# Remodelling a minibinder against a cyclic nucleotide-binding protein

Our target was a cyclic nucleotide-binding domain-containing protein from Chloroflexota: MHEDTLARVDFFSSLDKKELQALARSCQERKYSAGTPLIKQGDTGVGLYVIISGHVKITQAVNPDRAEENLGDFGPGSVIGEMALLDDLPRSATVTAVTDVTALLLPVWEFRTTVRSHPEIALKMLSTLSRRLRKAEGQPLH

We started from this 65-residue minibinder: EDGEIIEELIRRIKRIFKNGDFGPDLRAEFEKIVERFKNEEDPVEVFFELLRLVARIMRELKKDK

A model of the two together, with the target as the first chain:
């Protein structure tokens, strides 16, 4: 079940069944009541979330003396906080449950441990990252 | 095979640094990663360092500058 959810994550789209199963064993299902935050801007990233049910909104305070800006509403299948797996920078935005939400959490430390046990995951993610970097340069995706 | 993917990524980063104005900290970090890769030091850690570096480069490329 969690394997199918993780397969929706673009970074994991090239992983095989064993690799997805390894990551899935490290995931936890988390539940949030409407109005509660999953992620607070400025906090240390705990991991990547995939929304299983419900909706979240993403907001950001551009500077401390202004109201938070709404960046969007996201439903089931949405991937939140993917960058927490990649860097150790503070979260750039707040993610709040709009409805009751069930999400799958892949914690950063579990991700790192799994990759050390399955280094082929790293190579597949590097290939995906290379394609994203090419797109950010403004070159055609190949 | 595995080295080819990392080498291609390294070449792409070199091209980006040549074509853009990035701070010396990013360039220094990149050079350290390349050195570790050439010395075959802890390849999984090199992978995590590359992930971090690319994330920072992508933030710079998307910045409002």
């Amino acid at each position: 079940m969690h394997e199918d959810t993780l397969a929706r994550v673009d970074f994991f789209s090239s992983l095989d069944k064993k690799e997805l199963q390894a990551l899935a064993r490290s995931c936890q299902e988390r539940k949030y009541s409407a109005g509660t935050p999953l992620i607070k801007q400025g906090d240390t990233g705990v991991g990547l979330y995939v929304i299983i049910s419900g909706h979240v909104k993403i907001t950001q305070a551009v500077n401390p003396d202004r109201a938070e800006e709404n960046l969007g509403d996201f439903g089931p299948g949405s991937v939140i906080g993917e960058m927490a797996l990649l860097d150790d920078l503070p979260r750039s935005a707040t993610v709040t449950a709009v409805t009751d939400v069930t999400a799958l959490l892949l914690p950063v430390w579990e991700f790192r441990t799994t990759v050390r046990s399955h280094p082929e995951i790293a190579l597949k993610m590097l290939s995906t990252l290379s394609r994203r970097l090419r797109k950010a340069e403004g070159q055609p995706l190949h | 095979e595995d080295g080819e993917i990392i080498e291609e990524l390294i070449r792409r980063i070199k091209r980006i640094f040549k074509n853009g104005d990035f701070g010396p900290d990013l360039r220094a970090e990149f050079e350290k990663i390349v050195e570790r890769f050439k010395n075959e030091e802890d390849p999984v850690e090199v992978f995590f360092e590359l992930l971090r570096l690319v994330a920072r480069i992508m933030r710079e490329l998307k910045k409002d500058k």

The site was a largely helical, hydrophobic surface around target L86, L126, L129 and L133, bordered by charged residues such as D87, D88, R112, R116 and E137. The binder met it with helices 1 and 3.

All structures and binding outcomes here were computed, and none was measured. Each variant was built from, and compared with, the best design so far, which we'll call the parent sequence.

## 1. L51M

It seemed from the prediction that L51M, placed in the starting design, was highly favorable to binding. In helix 3, leucine had touched target L86 and L129. Methionine kept both and also reached A122, M125 and L126, so its longer, flexible chain probably filled this hydrophobic hollow better. We carried it forward.

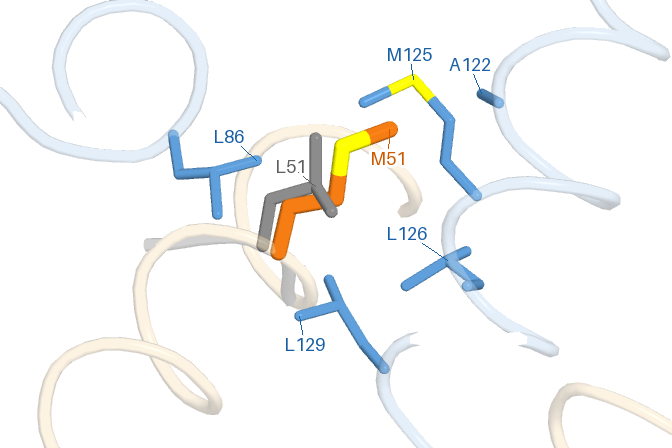
L51M with target L86, A122, M125, L126 and L129; in close-ups, the old side chain is gray, the new one orange and target residues blue. Here and below, any dashes link polar atoms that lie close in one sampled model; the text counts only contacts that most of the models share.

## 2. F47L/M58I/K65Q

Our model suggested that F47L/M58I/K65Q enhanced recognition of the target. In helix 3, L47 kept target A122 and L123 but gave up L126, while I58 took over methionine's contacts with R132 and L133. Terminal Q65 grazed target A136, where lysine had no lasting partner. Compact hydrophobic side chains may have fitted more easily, though no single replacement could be credited. This became the parent sequence.

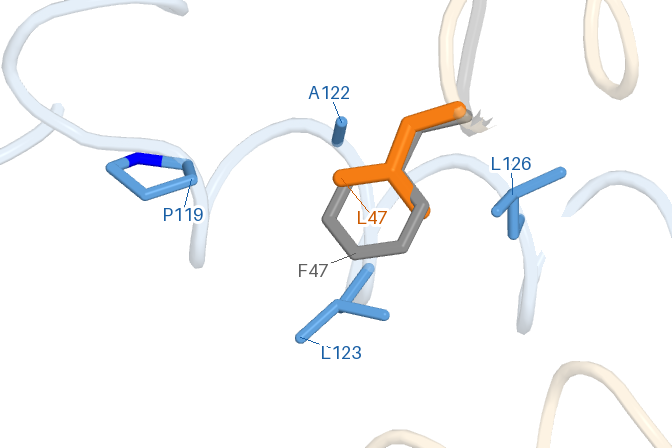
F47L with target P119, A122, L123 and L126.

## 3. M51V/V54I

Let's talk about M51V/V54I. It hurt predicted binding badly. V51 retained target L126 and L129 but lost L86, A122 and M125, whereas I54 touched L129 and L133 as valine had. The shortened reach at position 51 was the likelier cause. We kept the parent sequence.

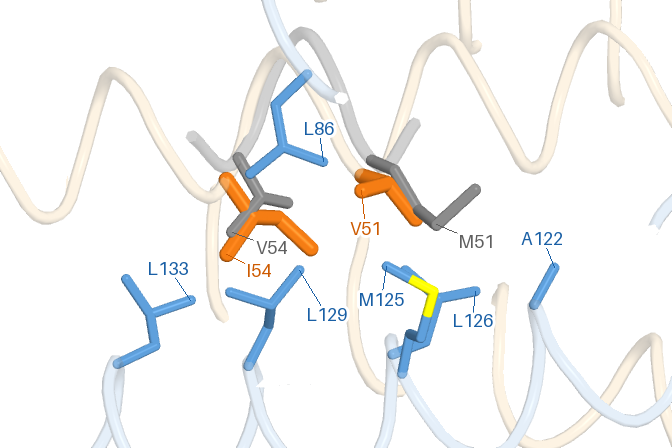
M51V/V54I with target L86, A122, M125, L126, L129 and L133.

## 4. L9D

Carrying L9D, the binder was predicted to bind worse than the parent sequence. This helix 1 leucine had rested against target L126 and S130. Aspartate hydrogen-bonded to S130 but lost L126, and that bond presumably could not repay the cost of putting a charge beside a greasy surface. Leucine stayed.

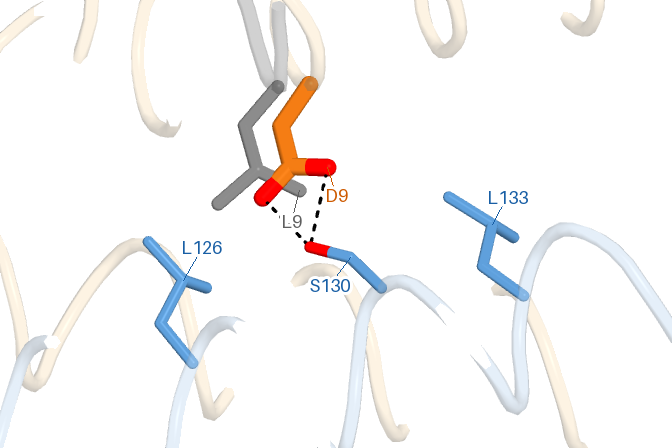
L9D with target L126, S130 and L133.

## 5. E45L/L50F/V54K

The thing to know about E45L/L50F/V54K is that it greatly weakened the modelled interaction. E45 had formed salt bridges with target R112 and R116, L50 had touched L126, and V54 had covered L129 and L133. The variant could not be placed reliably, so its contacts were unknown. Burying lysine was one plausible problem, alongside crowding and lost charge pairing. We discarded it.

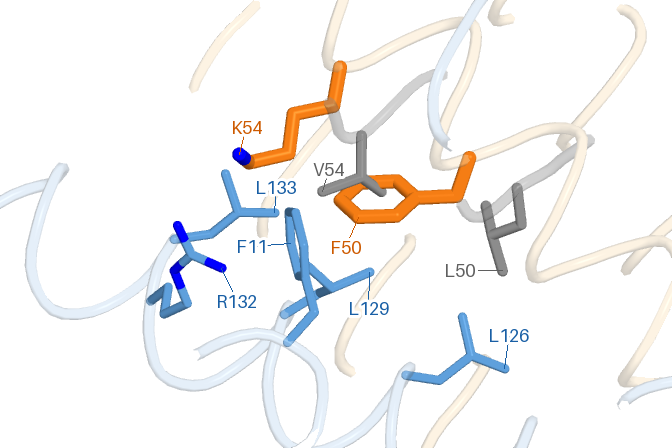
V54K and L50F with target F11, L126, L129, R132 and L133.

## 6. F48Y/A55L

In the parent sequence, F48Y/A55L seemed unfavorable to predicted binding. F48 had lain against target R112, V115 and R116; tyrosine traded R116 for F111 and hydrogen-bonded to the R112 backbone. L55 added target M83 to alanine's L86 contact, while binder R52 lost its salt bridge to D88. Accommodating the hydroxyl or the added bulk may have outweighed the gains. Neither replacement was kept.

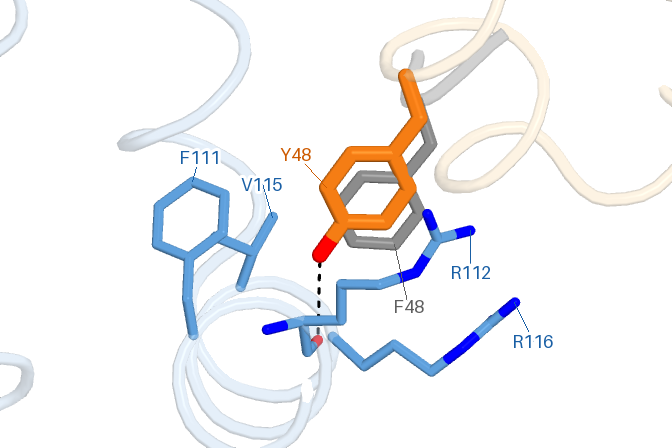
F48Y with target F111, R112, V115 and R116.

## 7. I16Y/I57T

Our model suggested that I16Y/I57T severely hindered recognition. Both isoleucines, from helices 1 and 3, had touched target L133. Y16 retained only E137, T57 scarcely reached L133, and binder R12 lost L133 too. Uncovering that leucine probably explained the decline, and we left the parent sequence unchanged.

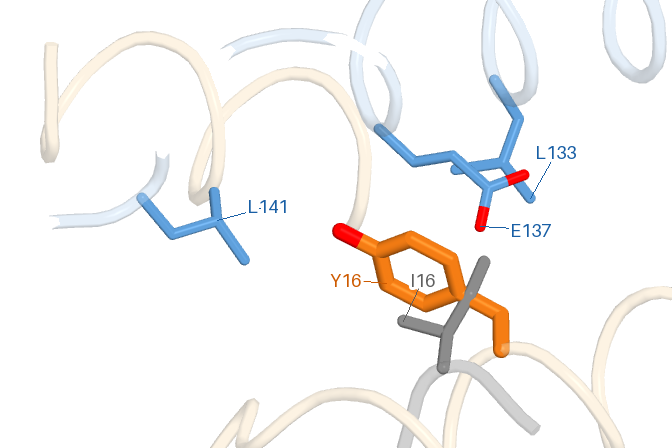
I16Y with target L133, E137 and L141.

## 8. V44A/F48W

Let's turn to V44A/F48W. It hardly changed predicted binding. A44, like valine, touched target R116. W48 kept target R112 and V115, lost R116, and gained L86 and F111. There was apparently room for a large ring, but the pair offered no net benefit and was not retained.

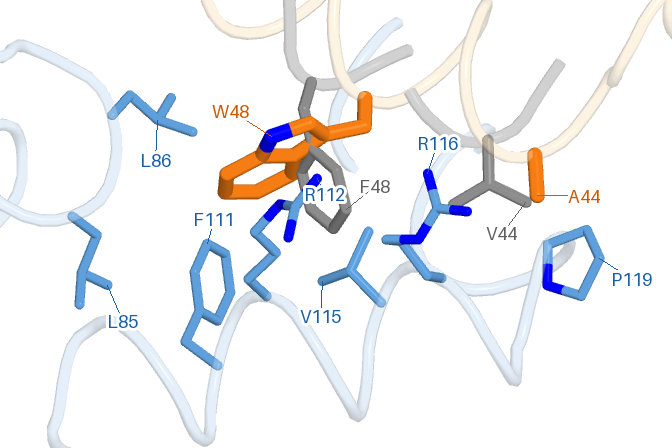
V44A/F48W with target L86, F111, R112, V115, R116 and P119.

## 9. R12N/G23S/R59K

Carrying R12N/G23S/R59K, the binder was expected to bind much like the parent sequence. R12 had touched target L133 and R134 and paired with E137; asparagine merely brushed S130 and R134. Relief of repulsion from R134 may have offset the losses. K59 preserved the salt bridge to target D87 but lost L89, and loop position 23 stayed out of contact. We kept none of them.

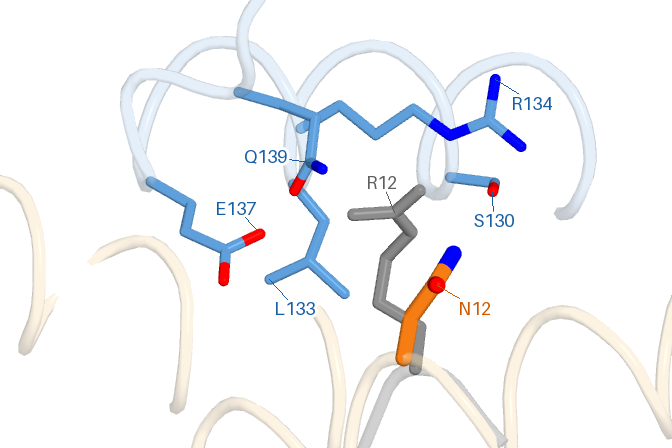
R12N with target S130, L133, R134, E137 and Q139.

## 10. R52K

The thing to know about R52K is that it left the computed interaction essentially alone. Lysine leaned against target D87 rather than D88 but preserved the D88 salt bridge, suggesting that either positive side chain suited this acidic edge. Arginine stayed.

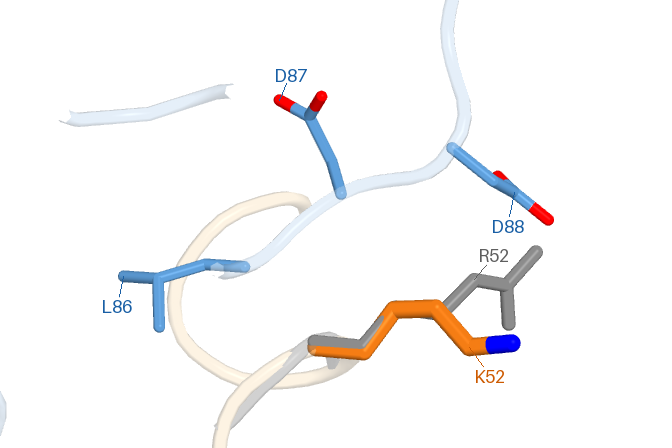
R52K with target L86, D87 and D88.

## 11. E4A

It seemed that E4A was inconsequential for predicted binding. Neither glutamate nor alanine at this helix 1 position made a persistent target contact, so there was presumably little to gain or lose. We retained E4.

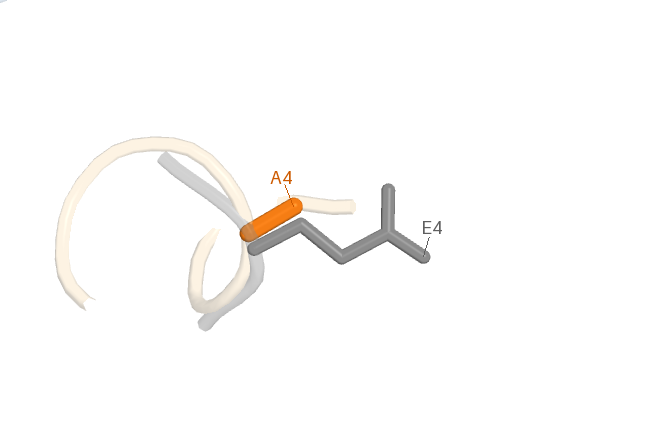
E4A, with no target residue near enough to draw.

## 12. I16V

Our model suggested that I16V did not appreciably affect recognition. Valine maintained isoleucine's contacts with target L133 and E137. Elsewhere, binder I57 lost L133 while L47 gained L126. A smaller branched side chain apparently sufficed, but the parent sequence stood.

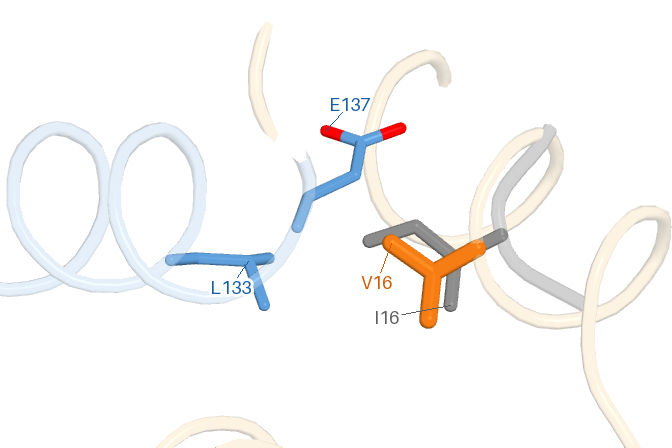
I16V with target L133 and E137.

## 13. G20H/F48L

Now let's talk about G20H/F48L. It helped predicted binding. Loop position 20 had no stable target contact before or after, and L48 kept phenylalanine's partners, R112, V115 and R116. Nearby, binder V44 gained target P119, M51 gained F111, and A55 gained D87. Leucine may have let helix 3 settle more snugly, although its effect was not isolated. Both replacements entered the parent sequence.

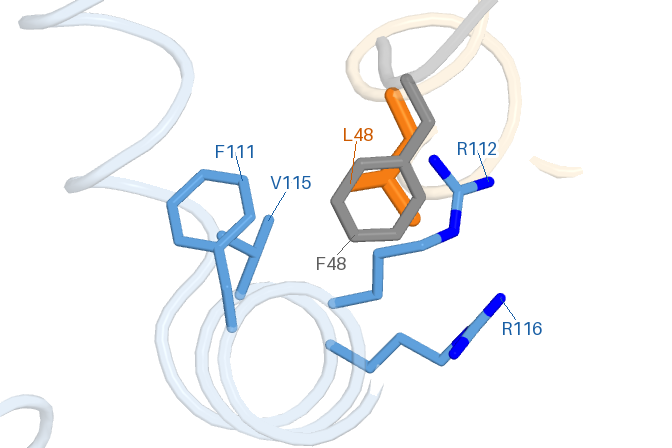
F48L with target F111, R112, V115 and R116.

## 14. I58V

Carrying I58V, the binder was modelled as binding worse than the parent sequence. Isoleucine had spanned target M83, R132 and L133, whereas valine held only L133. Even one missing carbon appeared to leave this patch underfilled, so I58 remained.

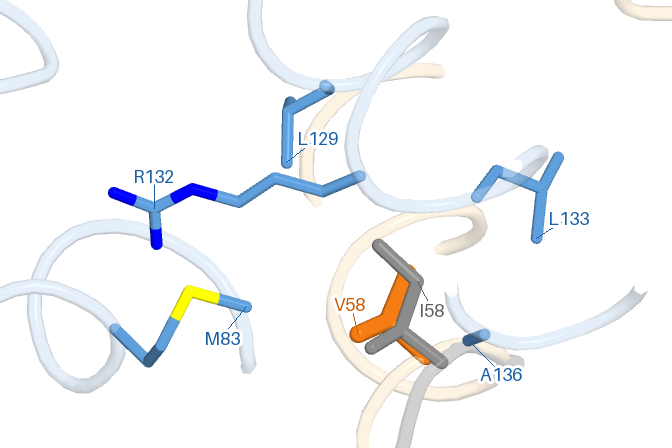
I58V with target M83, L129, R132, L133 and A136.

## 15. M51K

The thing to know about M51K is that it sharply weakened the predicted interaction. Methionine had nestled among target L86, F111, A122, M125, L126 and L129. Lysine hydrogen-bonded to the L85 and L86 backbones but kept hydrophobic contact only with L129. It had the length, but its charge probably did not suit the hollow. We kept methionine.

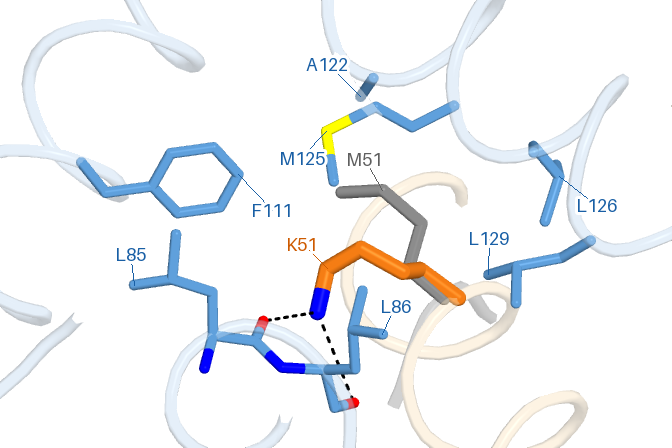
M51K with target L85, L86, F111, A122, M125, L126 and L129.

## 16. R56H/I58N

Placed in the parent sequence, R56H/I58N seemed highly unfavorable to computed binding. R56 had hydrogen-bonded to the backbones of target D87 and D88 and lain against D87 and L89; histidine sustained none of this. N58 only skimmed target L129, R132 and L133, replacing isoleucine's firmer contacts with M83, R132 and L133. Either loss could have mattered, and we dropped both replacements.

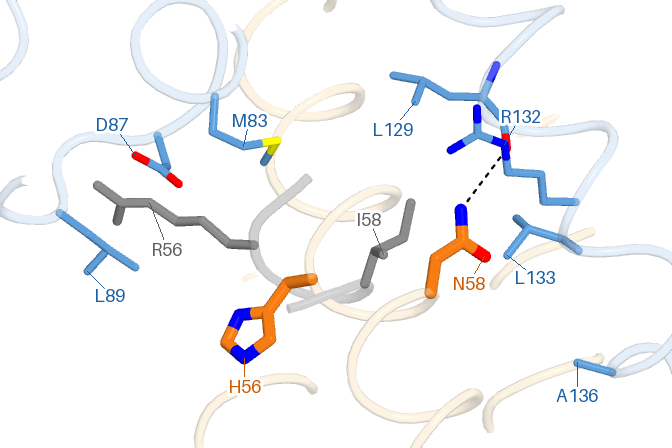
R56H/I58N with target M83, D87, L89, L129, R132 and L133.

## 17. L48Y

Our model suggested that L48Y hindered recognition. Tyrosine kept target R112 but lost V115 and R116, while binder M51 lost F111, and R52 and A55 lost D87. Since tryptophan had been tolerated alongside V44A, the hydroxyl or ring placement seemed a likelier problem than size alone. Leucine stayed.

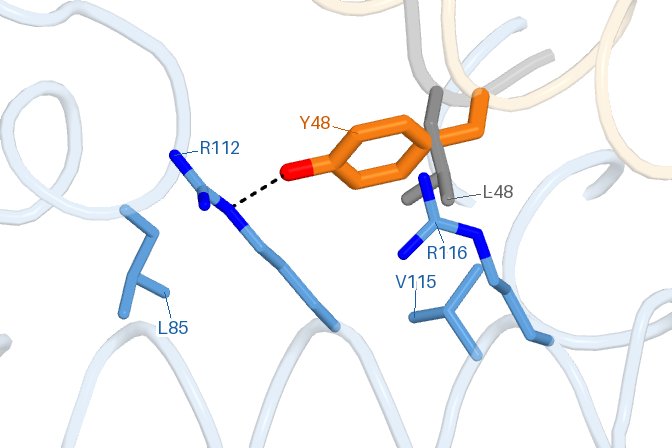
L48Y with target L85, R112, V115 and R116.

## What this target wanted

The best design was variant 13, carrying G20H/F47L/F48L/L51M/M58I/K65Q. Its interface was confidently modelled, and it was predicted to bind far better than the start.

Here is its sequence: EDGEIIEELIRRIKRIFKNHDFGPDLRAEFEKIVERFKNEEDPVEVLLELMRLVARIIRELKKDQ

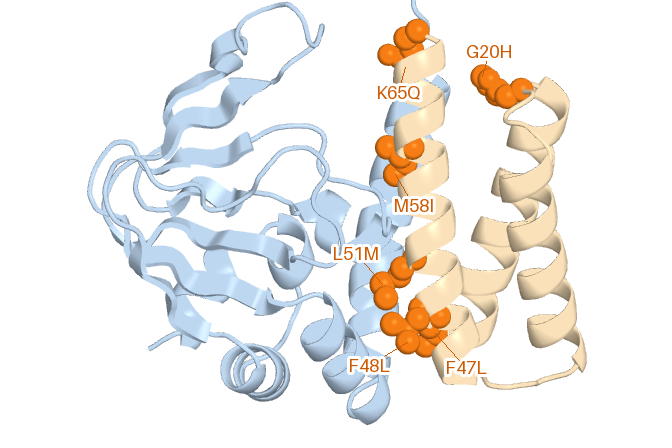
The final complex, with the target pale blue, the binder pale orange and side chains that differ from the start as orange spheres.

So what did the predictions favor? Most clearly, they favored a long, flexible, nonpolar methionine at binder position 51, reaching between target L86, M125 and L129. Isoleucine suited position 58, and leucines at 47 and 48 arrived in improved variants, though alongside other replacements. Binder L9 and L50 covered target L126, while I16, V54 and I57 surrounded L133, with valine also acceptable at 16.

At the rim, the favored design set binder R52, R56 and R59 against the acidic stretch around target D87 and D88, and E45 against target R116. Lysine was tolerated at binder positions 52 and 59, and positions 4 and 12 appeared forgiving.

The predictions argued against charges at binder positions 9 and 51, shorter side chains at 51 and 58, and tyrosine at 48. Combined variants also cast doubt on lysine at 54, on losing R56, and on disturbing the cover over target L133. Throughout, new hydrogen bonds did not rescue predicted binding where they came at the expense of hydrophobic contact.